The target is a DUF551 domain-containing protein from Nonlabens sp. YIK11: MKWIKIDKDDLPKCEVLAANFQPKSRGYKEKMIGYLEKDNDLIICDNELEMLNHCTHYIDINKFDIKDA

The starting antibody Fv, with heavy (HC) and light (LC) chains each numbered sequentially: VH: EVQLVESGGGLIQPGGSLRLSCAASGFTFSRATMSWVRQAPGKGLEWVSVISRSGKIKYADSVKGRFTISRDNSKNTLYLQMSSLRAEDTAVYYCARRQSTVLRYWGQGTMVTVSS VL: DIQMTQSPFTLSASVGDRVTITCRASQSDITDVNWYQQKPGKAPKLLIYAINILRSGVPSRFSGSESGTDFTLTISSLQPEDFATYYCQQSYSLPYTFGQGTKVEIK

Here is the predicted structure of the unmutated complex.
Amino acid sequence: MKWIKIDKDDLPKCEVLAANFQPKSRGYKEKMIGYLEKDNDLIICDNELEMLNHCTHYIDINKFDIKDA
Amino acid sequence: EVQLVESGGGLIQPGGSLRLSCAASGFTFSRATMSWVRQAPGKGLEWVSVISRSGKIKYADSVKGRFTISRDNSKNTLYLQMSSLRAEDTAVYYCARRQSTVLRYWGQGTMVTVSS
Amino acid sequence: DIQMTQSPFTLSASVGDRVTITCRASQSDITDVNWYQQKPGKAPKLLIYAINILRSGVPSRFSGSESGTDFTLTISSLQPEDFATYYCQQSYSLPYTFGQGTKVEIK
Repeated sequence: MKWIKIDKDDLPKCEVLAANFQPKSRGYKEKMIGYLEKDNDLIICDNELEMLNHCTHYIDINKFDIKDA
Repeated sequence: EVQLVESGGGLIQPGGSLRLSCAASGFTFSRATMSWVRQAPGKGLEWVSVISRSGKIKYADSVKGRFTISRDNSKNTLYLQMSSLRAEDTAVYYCARRQSTVLRYWGQGTMVTVSS
Repeated sequence: DIQMTQSPFTLSASVGDRVTITCRASQSDITDVNWYQQKPGKAPKLLIYAINILRSGVPSRFSGSESGTDFTLTISSLQPEDFATYYCQQSYSLPYTFGQGTKVEIK
């Protein structure tokens, strides 16, 4: 499982696990599952009710063959 | 142009019920996360409730169990059903649209007065 | 719940003054603090979001900054149209919470 660096000009359109890995930033190492959106220079993970700002990396969690419980 | 127009405010006695409406235009309402925010006369702003595009809902503790937020995407309308109204519910009620991380667009508000 | 403690409650200043309004969050490391301006009889108007990002069309004399749990709105040179009440708000987690407001009065 590898983190993908966000290309702000080519955002994934599916739900992802997003993270802020900007060192020394507010919210460093915070993570959220949601949809990535661009607002000016800000990349946001939106889980409909709450948000994670300053996302830098993601994992496409839908690429894994995970069986339902 | 985004427009939000609240209606349904008025004078009501304690214990009464009232339904507020917010007519929305200028954006894809069915994909928007919408909130109600209120302001008592001469007081600050208080967030009341939110409904997401998929129908996820949260309430402020002060209104939980008494207020119900809902939406009708076919009519581009947000609702707040208020019941068991108290004097402390007296406020201007604003409809607000979240965009990105913030309540970016606000209506002009509708006044609810709860008084004997 | 995250509490936002805003100060001062009232501020008097002259045109041209540098004005500073502060909100203290009850929790560290929040990333979503917004600032709104409200004039009498009007809805709040967004000025700044995500701590320091100016909404398009907002004059550059407005700025946002942060230090630890303190968040600051600065007006670098107060103008007559800036008399209003200002609110901070966190939108980092639900329930969203607002500061109590700061009324800026122009002398």

All structures and binding changes here are computed predictions, unconfirmed by experiment.

Design 1 is HC V50K+K56L. HC Val50 and Lys56 both rest against target Leu49. The predicted binding verdict is strongly unfavorable, so the starting antibody remains the best design so far. No reliable pose emerges, but a charge at HC position 50 may suit the leucine poorly.

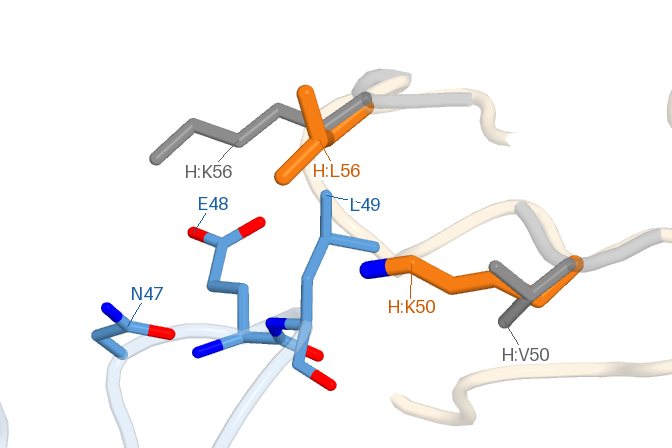
HC V50K+K56L overlaid on the earlier pose near target Asn47, Glu48 and Leu49, with old side chains gray, new ones orange and target residues blue. Throughout, dashed lines are the polar contacts of just the one model drawn; the text goes by what most predictions agree on, which may be fewer bonds.

Design 2 is HC T101L+R104I. HC Thr101 contacts target Ile44 and Met51, and HC Arg104 forms a salt bridge with target Asp39. The swaps leave the predicted hold much looser. The new contacts are uncertain; crowding by leucine or the missing charge could be responsible.

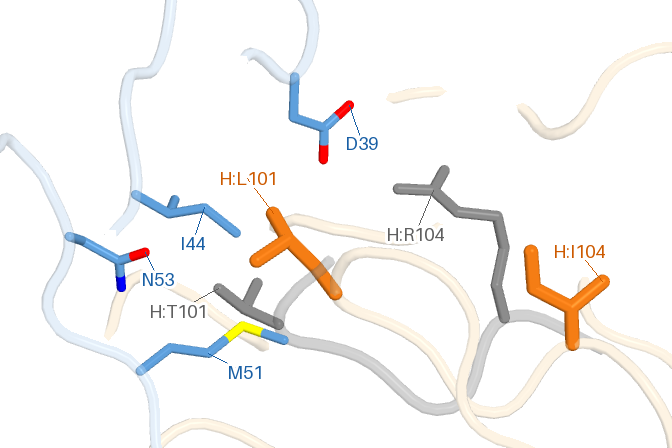
HC T101L+R104I with target Asp39, Ile44, Met51 and Asn53.

Design 3 is HC V50Y + LC Y96W. HC Val50 lies against target Leu49, which LC Tyr96 only grazes. The modelled association deteriorates sharply. The model cannot place the antibody reliably, perhaps because there is little room around Leu49.

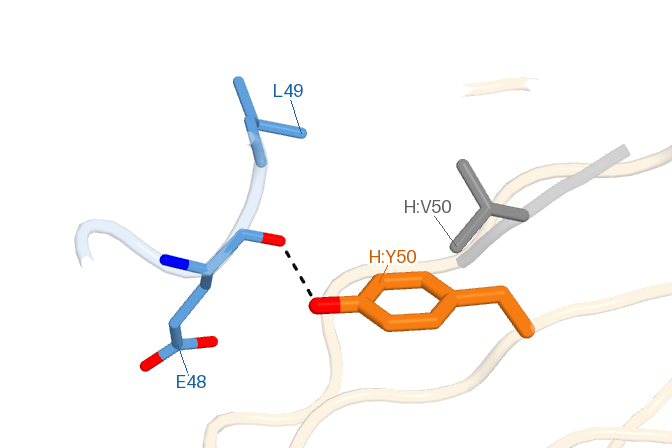
HC V50Y with target Glu48 and Leu49.

Design 4 is LC I30Y+L94Y. Through their backbones, LC Ile30 hydrogen-bonds to target Arg26 and LC Leu94 to target Glu50; Leu94 also touches target Leu49. The pair has essentially no effect on predicted binding and is not kept. LC Tyr30 meets target Gly27, while LC Tyr94 contacts target Leu49 and bonds to its backbone, possibly an even trade.

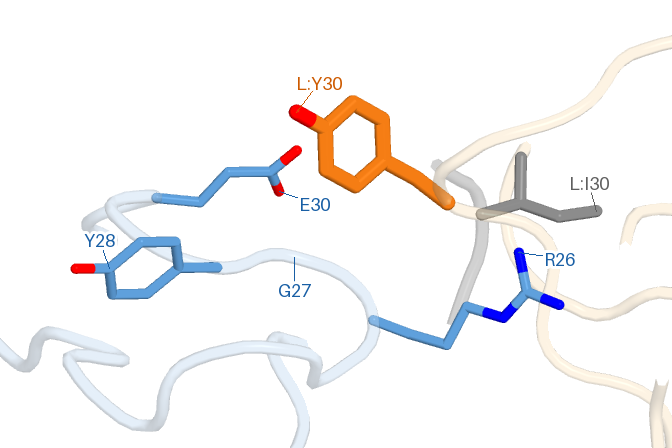
LC I30Y with target Arg26, Gly27, Tyr28 and Glu30.

Design 5 is HC S52E+S100F. These serines hydrogen-bond to target Glu48 and Asp39, respectively. Think of the pair as a predicted downgrade to binding. The pose is uncertain, but an acid and a hydrophobic ring seem poor substitutes for hydroxyls facing carboxylates.

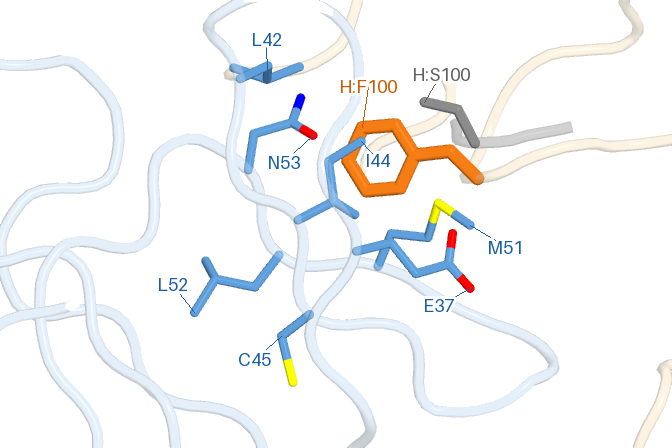
HC S100F overlaid on the earlier pose near target Glu37, Leu42, Ile44 and Met51.

Design 6 is LC Y92I, replacing a tyrosine that touches and hydrogen-bonds to target Glu30. The predicted verdict is neutral, and tyrosine stays. LC Ile92 makes no lasting contact, but LC Asp32 gains packing against target Asn53 and a hydrogen bond to target His54, which may compensate.

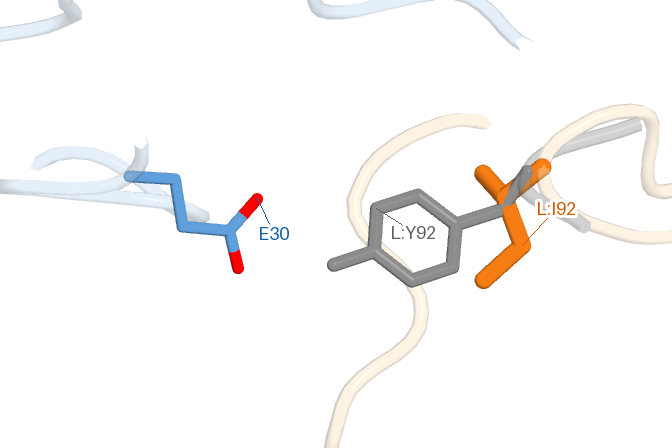
LC Y92I with target Glu30.

Design 7 is HC S100Q alone. The serine sits against target Asp39 and hydrogen-bonds to it. The swap leaves the predicted hold looser than in the best design so far. No dependable pose results; since glutamine can also donate hydrogen bonds, its length may be the problem.

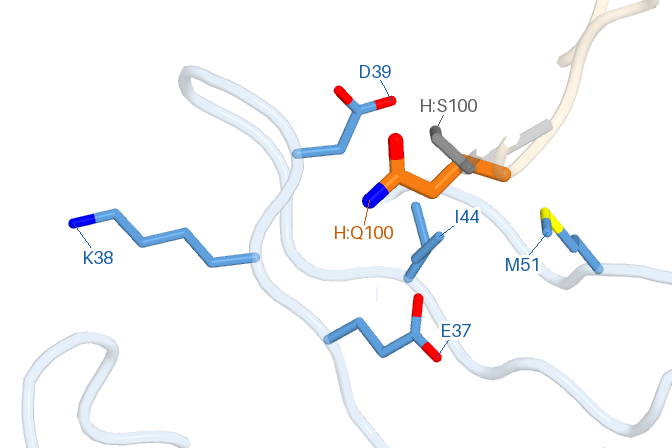
HC S100Q with target Glu37, Lys38, Asp39, Ile44 and Met51.

Design 8 is LC I53W+L94F. LC Ile53 contacts target Leu42, and LC Leu94 engages target Leu49 and Glu50. The modelled association seems to deteriorate. LC Trp53 spreads over target Asn40, Asp41 and Leu42, while LC Phe94 keeps only the Leu49 contact. The bond from LC Tyr92 to target Glu30 disappears, as does packing of HC Arg98 and Ser100 against target Met51 and Asp39. These losses may outweigh the added surface.

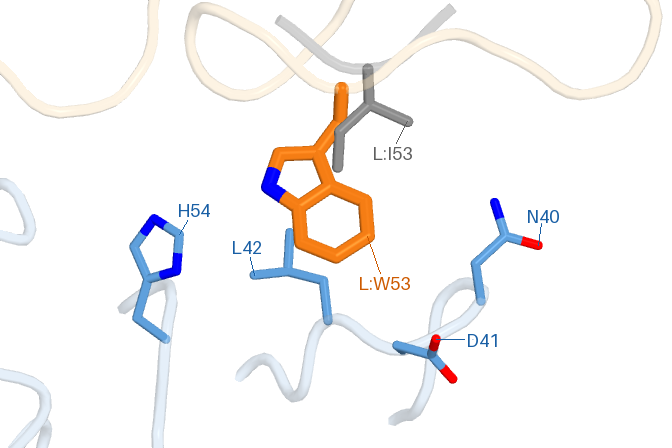
LC I53W with target Asn40, Asp41, Leu42 and His54.

Design 9 is HC R53N + LC I53W. HC Arg53 touches and salt-bridges target Glu48, and LC Ile53 meets target Leu42. The pair greatly weakens predicted binding. The pose is unresolved, though removing a positive charge beside an acid plausibly contributes.

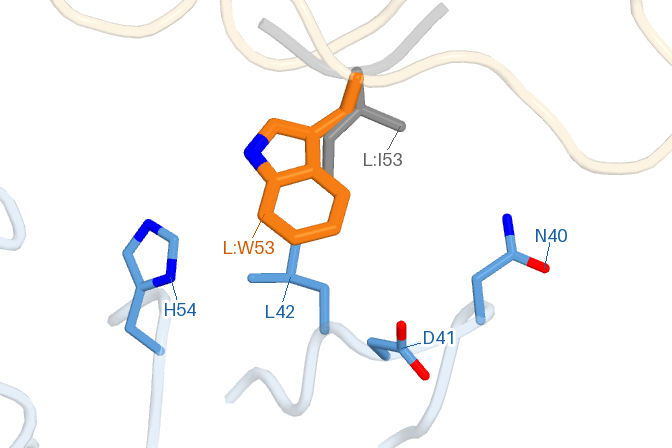
LC I53W in this pairing, with target Asn40, Asp41, Leu42 and His54.

Design 10 is HC S100D, at the serine bonded to target Asp39. Think of it as a large predicted downgrade. No trustworthy pose is found, but repulsion between neighboring carboxylates is a likely cause.

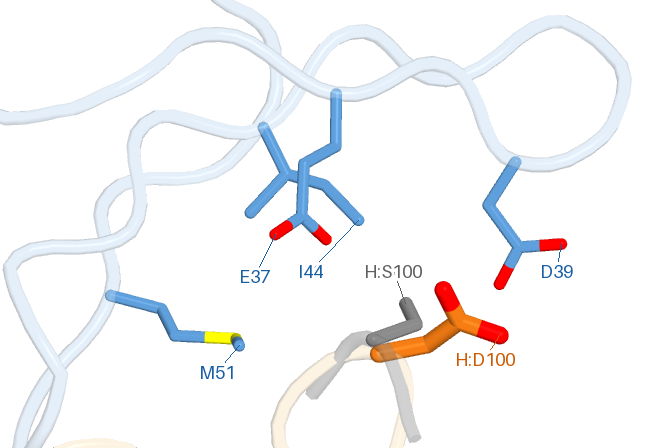
HC S100D overlaid on the earlier pose near target Glu37, Asp39, Ile44 and Met51.

Design 11 is HC R98Y+R104Y. HC Arg98 salt-bridges target Asp46, bonds to the backbone of target Glu48 and Leu49, and touches target Met51. HC Arg104 pairs with target Asp39. The predicted verdict is strongly unfavorable. New contacts cannot be assigned, but losing both positive charges against this acidic surface is probably costly.

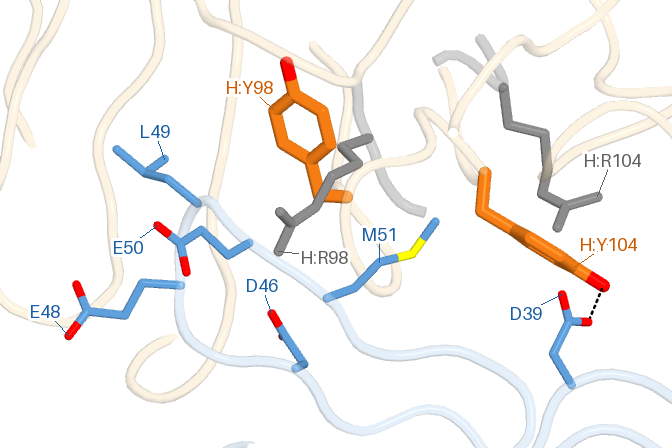
HC R98Y+R104Y with target Asp39, Asp46, Glu48, Leu49 and Met51.

Design 12 is HC V102A, at a CDR-H3 valine with no persistent target contact. The swap leaves the predicted hold tighter, making this the best design so far. Alanine has no persistent contact either, so direct contacts do not explain the gain; the loop may settle differently.

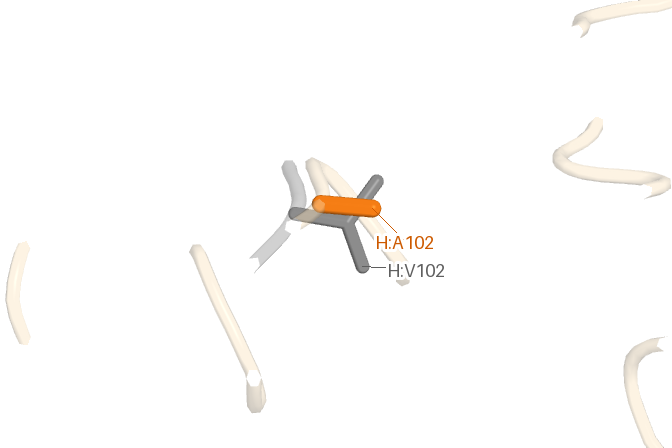
HC V102A, with no target residue close enough to draw.

Design 13 adds HC R104K + LC A50E to that design. HC Arg104 now lacks a stable target contact, and LC Ala50 only brushes target Leu42 and Asn53. The modelled association deteriorates sharply. With no reliable pose, one guess is that glutamate fits badly beside the hydrophobic Leu42.

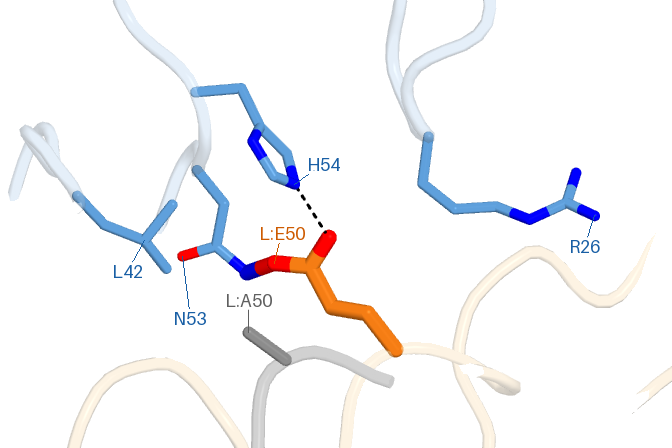
LC A50E with target Arg26, Leu42, Asn53 and His54.

Design 14 is HC T33K+T101W. HC Thr33 bonds to the backbone of target Glu48, and HC Thr101 touches target Ile44, Met51 and Asn53. The pair weakens predicted binding. HC Lys33 keeps the bond and adds a salt bridge to target Asp46, while HC Trp101 reaches target Asp39 and Leu42 but leaves Met51. HC Val50 loses target Leu49 and HC Arg53 loses target Glu48, suggesting that the larger residues displace useful neighbors.

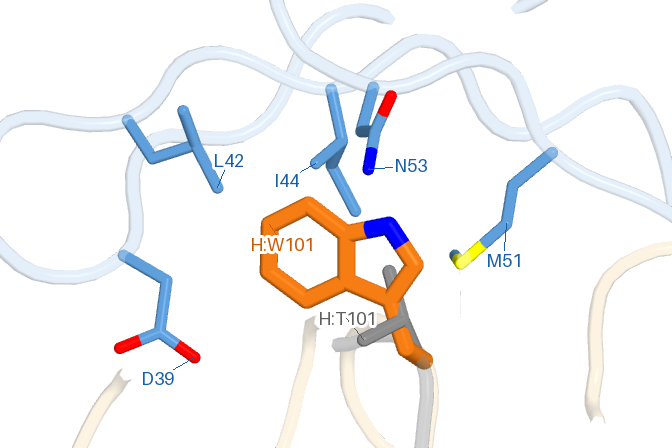
HC T101W with target Asp39, Leu42, Ile44, Met51 and Asn53.

Design 15 is HC R98N + LC Y49A. HC Arg98 engages target Asp46, Glu48, Leu49 and Met51, and framework LC Tyr49 hydrogen-bonds to target Asp39 and Asn40. Think of this as a major predicted downgrade. The pose is uncertain, but the shorter side chains probably cannot reach those partners.

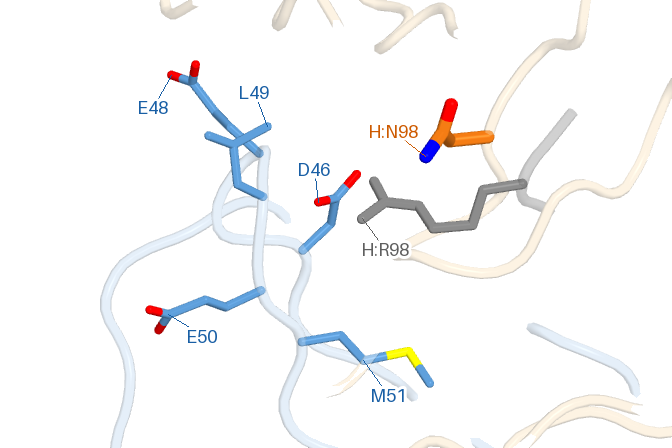
HC R98N with target Asp46, Glu48, Leu49, Glu50 and Met51.

Design 16 is HC S52G+T101V. HC Ser52 hydrogen-bonds to target Glu48, and HC Thr101 lies against target Ile44, Met51 and Asn53. The predicted verdict is favorable, and both swaps join HC V102A in the best design so far. HC Gly52 hardly contacts the target. HC Arg53 loses its salt bridges to target Asp46 and Glu48 but bonds to Glu48 through its own backbone. HC Val101 retains target Ile44 and Met51, a hydrophobic patch that may prefer a methyl to threonine's hydroxyl. Neither swap can be credited separately.

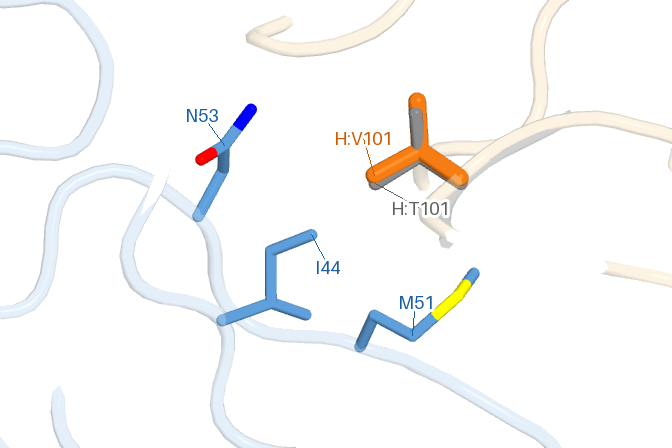
HC T101V with target Ile44, Met51 and Asn53.

Design 17 is LC S93R+L94H. LC Ser93 only skims target Glu50, while LC Leu94 touches target Leu49 and Glu50 and makes a backbone bond to the latter. The swaps leave the predicted hold tighter and are kept. LC Arg93 salt-bridges target Glu30 and bonds to the backbone of target Met51. LC His94 preserves leucine's contacts and adds hydrogen bonds to Glu50 and the Leu49 backbone. HC Arg53 regains target Asp46, and HC Lys58 pairs with target Glu50. Better matching of these acids probably explains the joint gain.

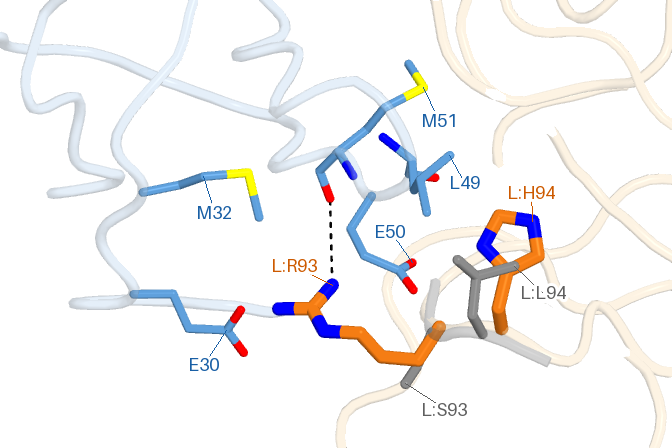
LC S93R+L94H with target Glu30, Met32, Leu49, Glu50 and Met51.

The best design overall carries HC S52G+T101V+V102A and LC S93R+L94H, and is predicted to bind far better than the start: VH: EVQLVESGGGLIQPGGSLRLSCAASGFTFSRATMSWVRQAPGKGLEWVSVIGRSGKIKYADSVKGRFTISRDNSKNTLYLQMSSLRAEDTAVYYCARRQSVALRYWGQGTMVTVSS VL: DIQMTQSPFTLSASVGDRVTITCRASQSDITDVNWYQQKPGKAPKLLIYAINILRSGVPSRFSGSESGTDFTLTISSLQPEDFATYYCQQSYRHPYTFGQGTKVEIK

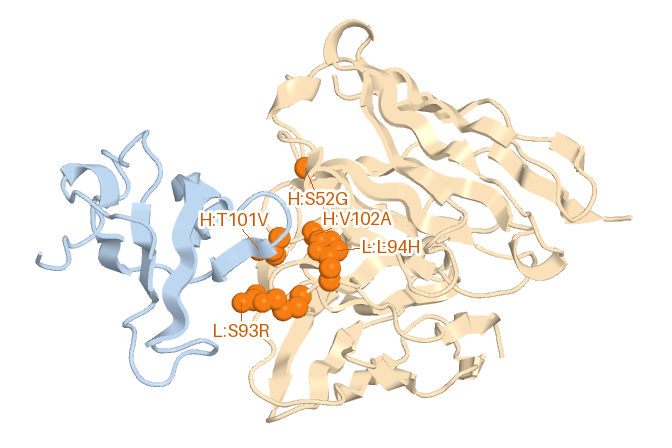
The whole final complex, with the target pale blue, the binder pale orange and changed side chains as orange spheres.

The predictions favor positive charges and hydrogen-bond donors facing the target's acids. HC Arg53 and Arg98 serve target Asp46, HC Ser54 and Lys56 serve target Glu48, HC Lys58 and LC His94 serve target Glu50, and LC Arg93 serves target Glu30. Target Asp39 takes hydroxyls from LC Tyr49 and HC Ser100, where single swaps support staying small and uncharged. Target Arg26 pairs with LC Glu66.

On hydrophobic patches, the predictions favor modest aliphatic side chains: HC Val50 on target Leu49, HC Val101 on target Ile44 and LC Ile53 on target Leu42. They also favor alanine at HC 102 and, alongside Val101, glycine at HC 52. They disfavor acids beside target acids and, on the evidence of paired swaps only, losing HC Arg53 or Arg98 or adding bulk at HC 50, HC 101 or LC 53.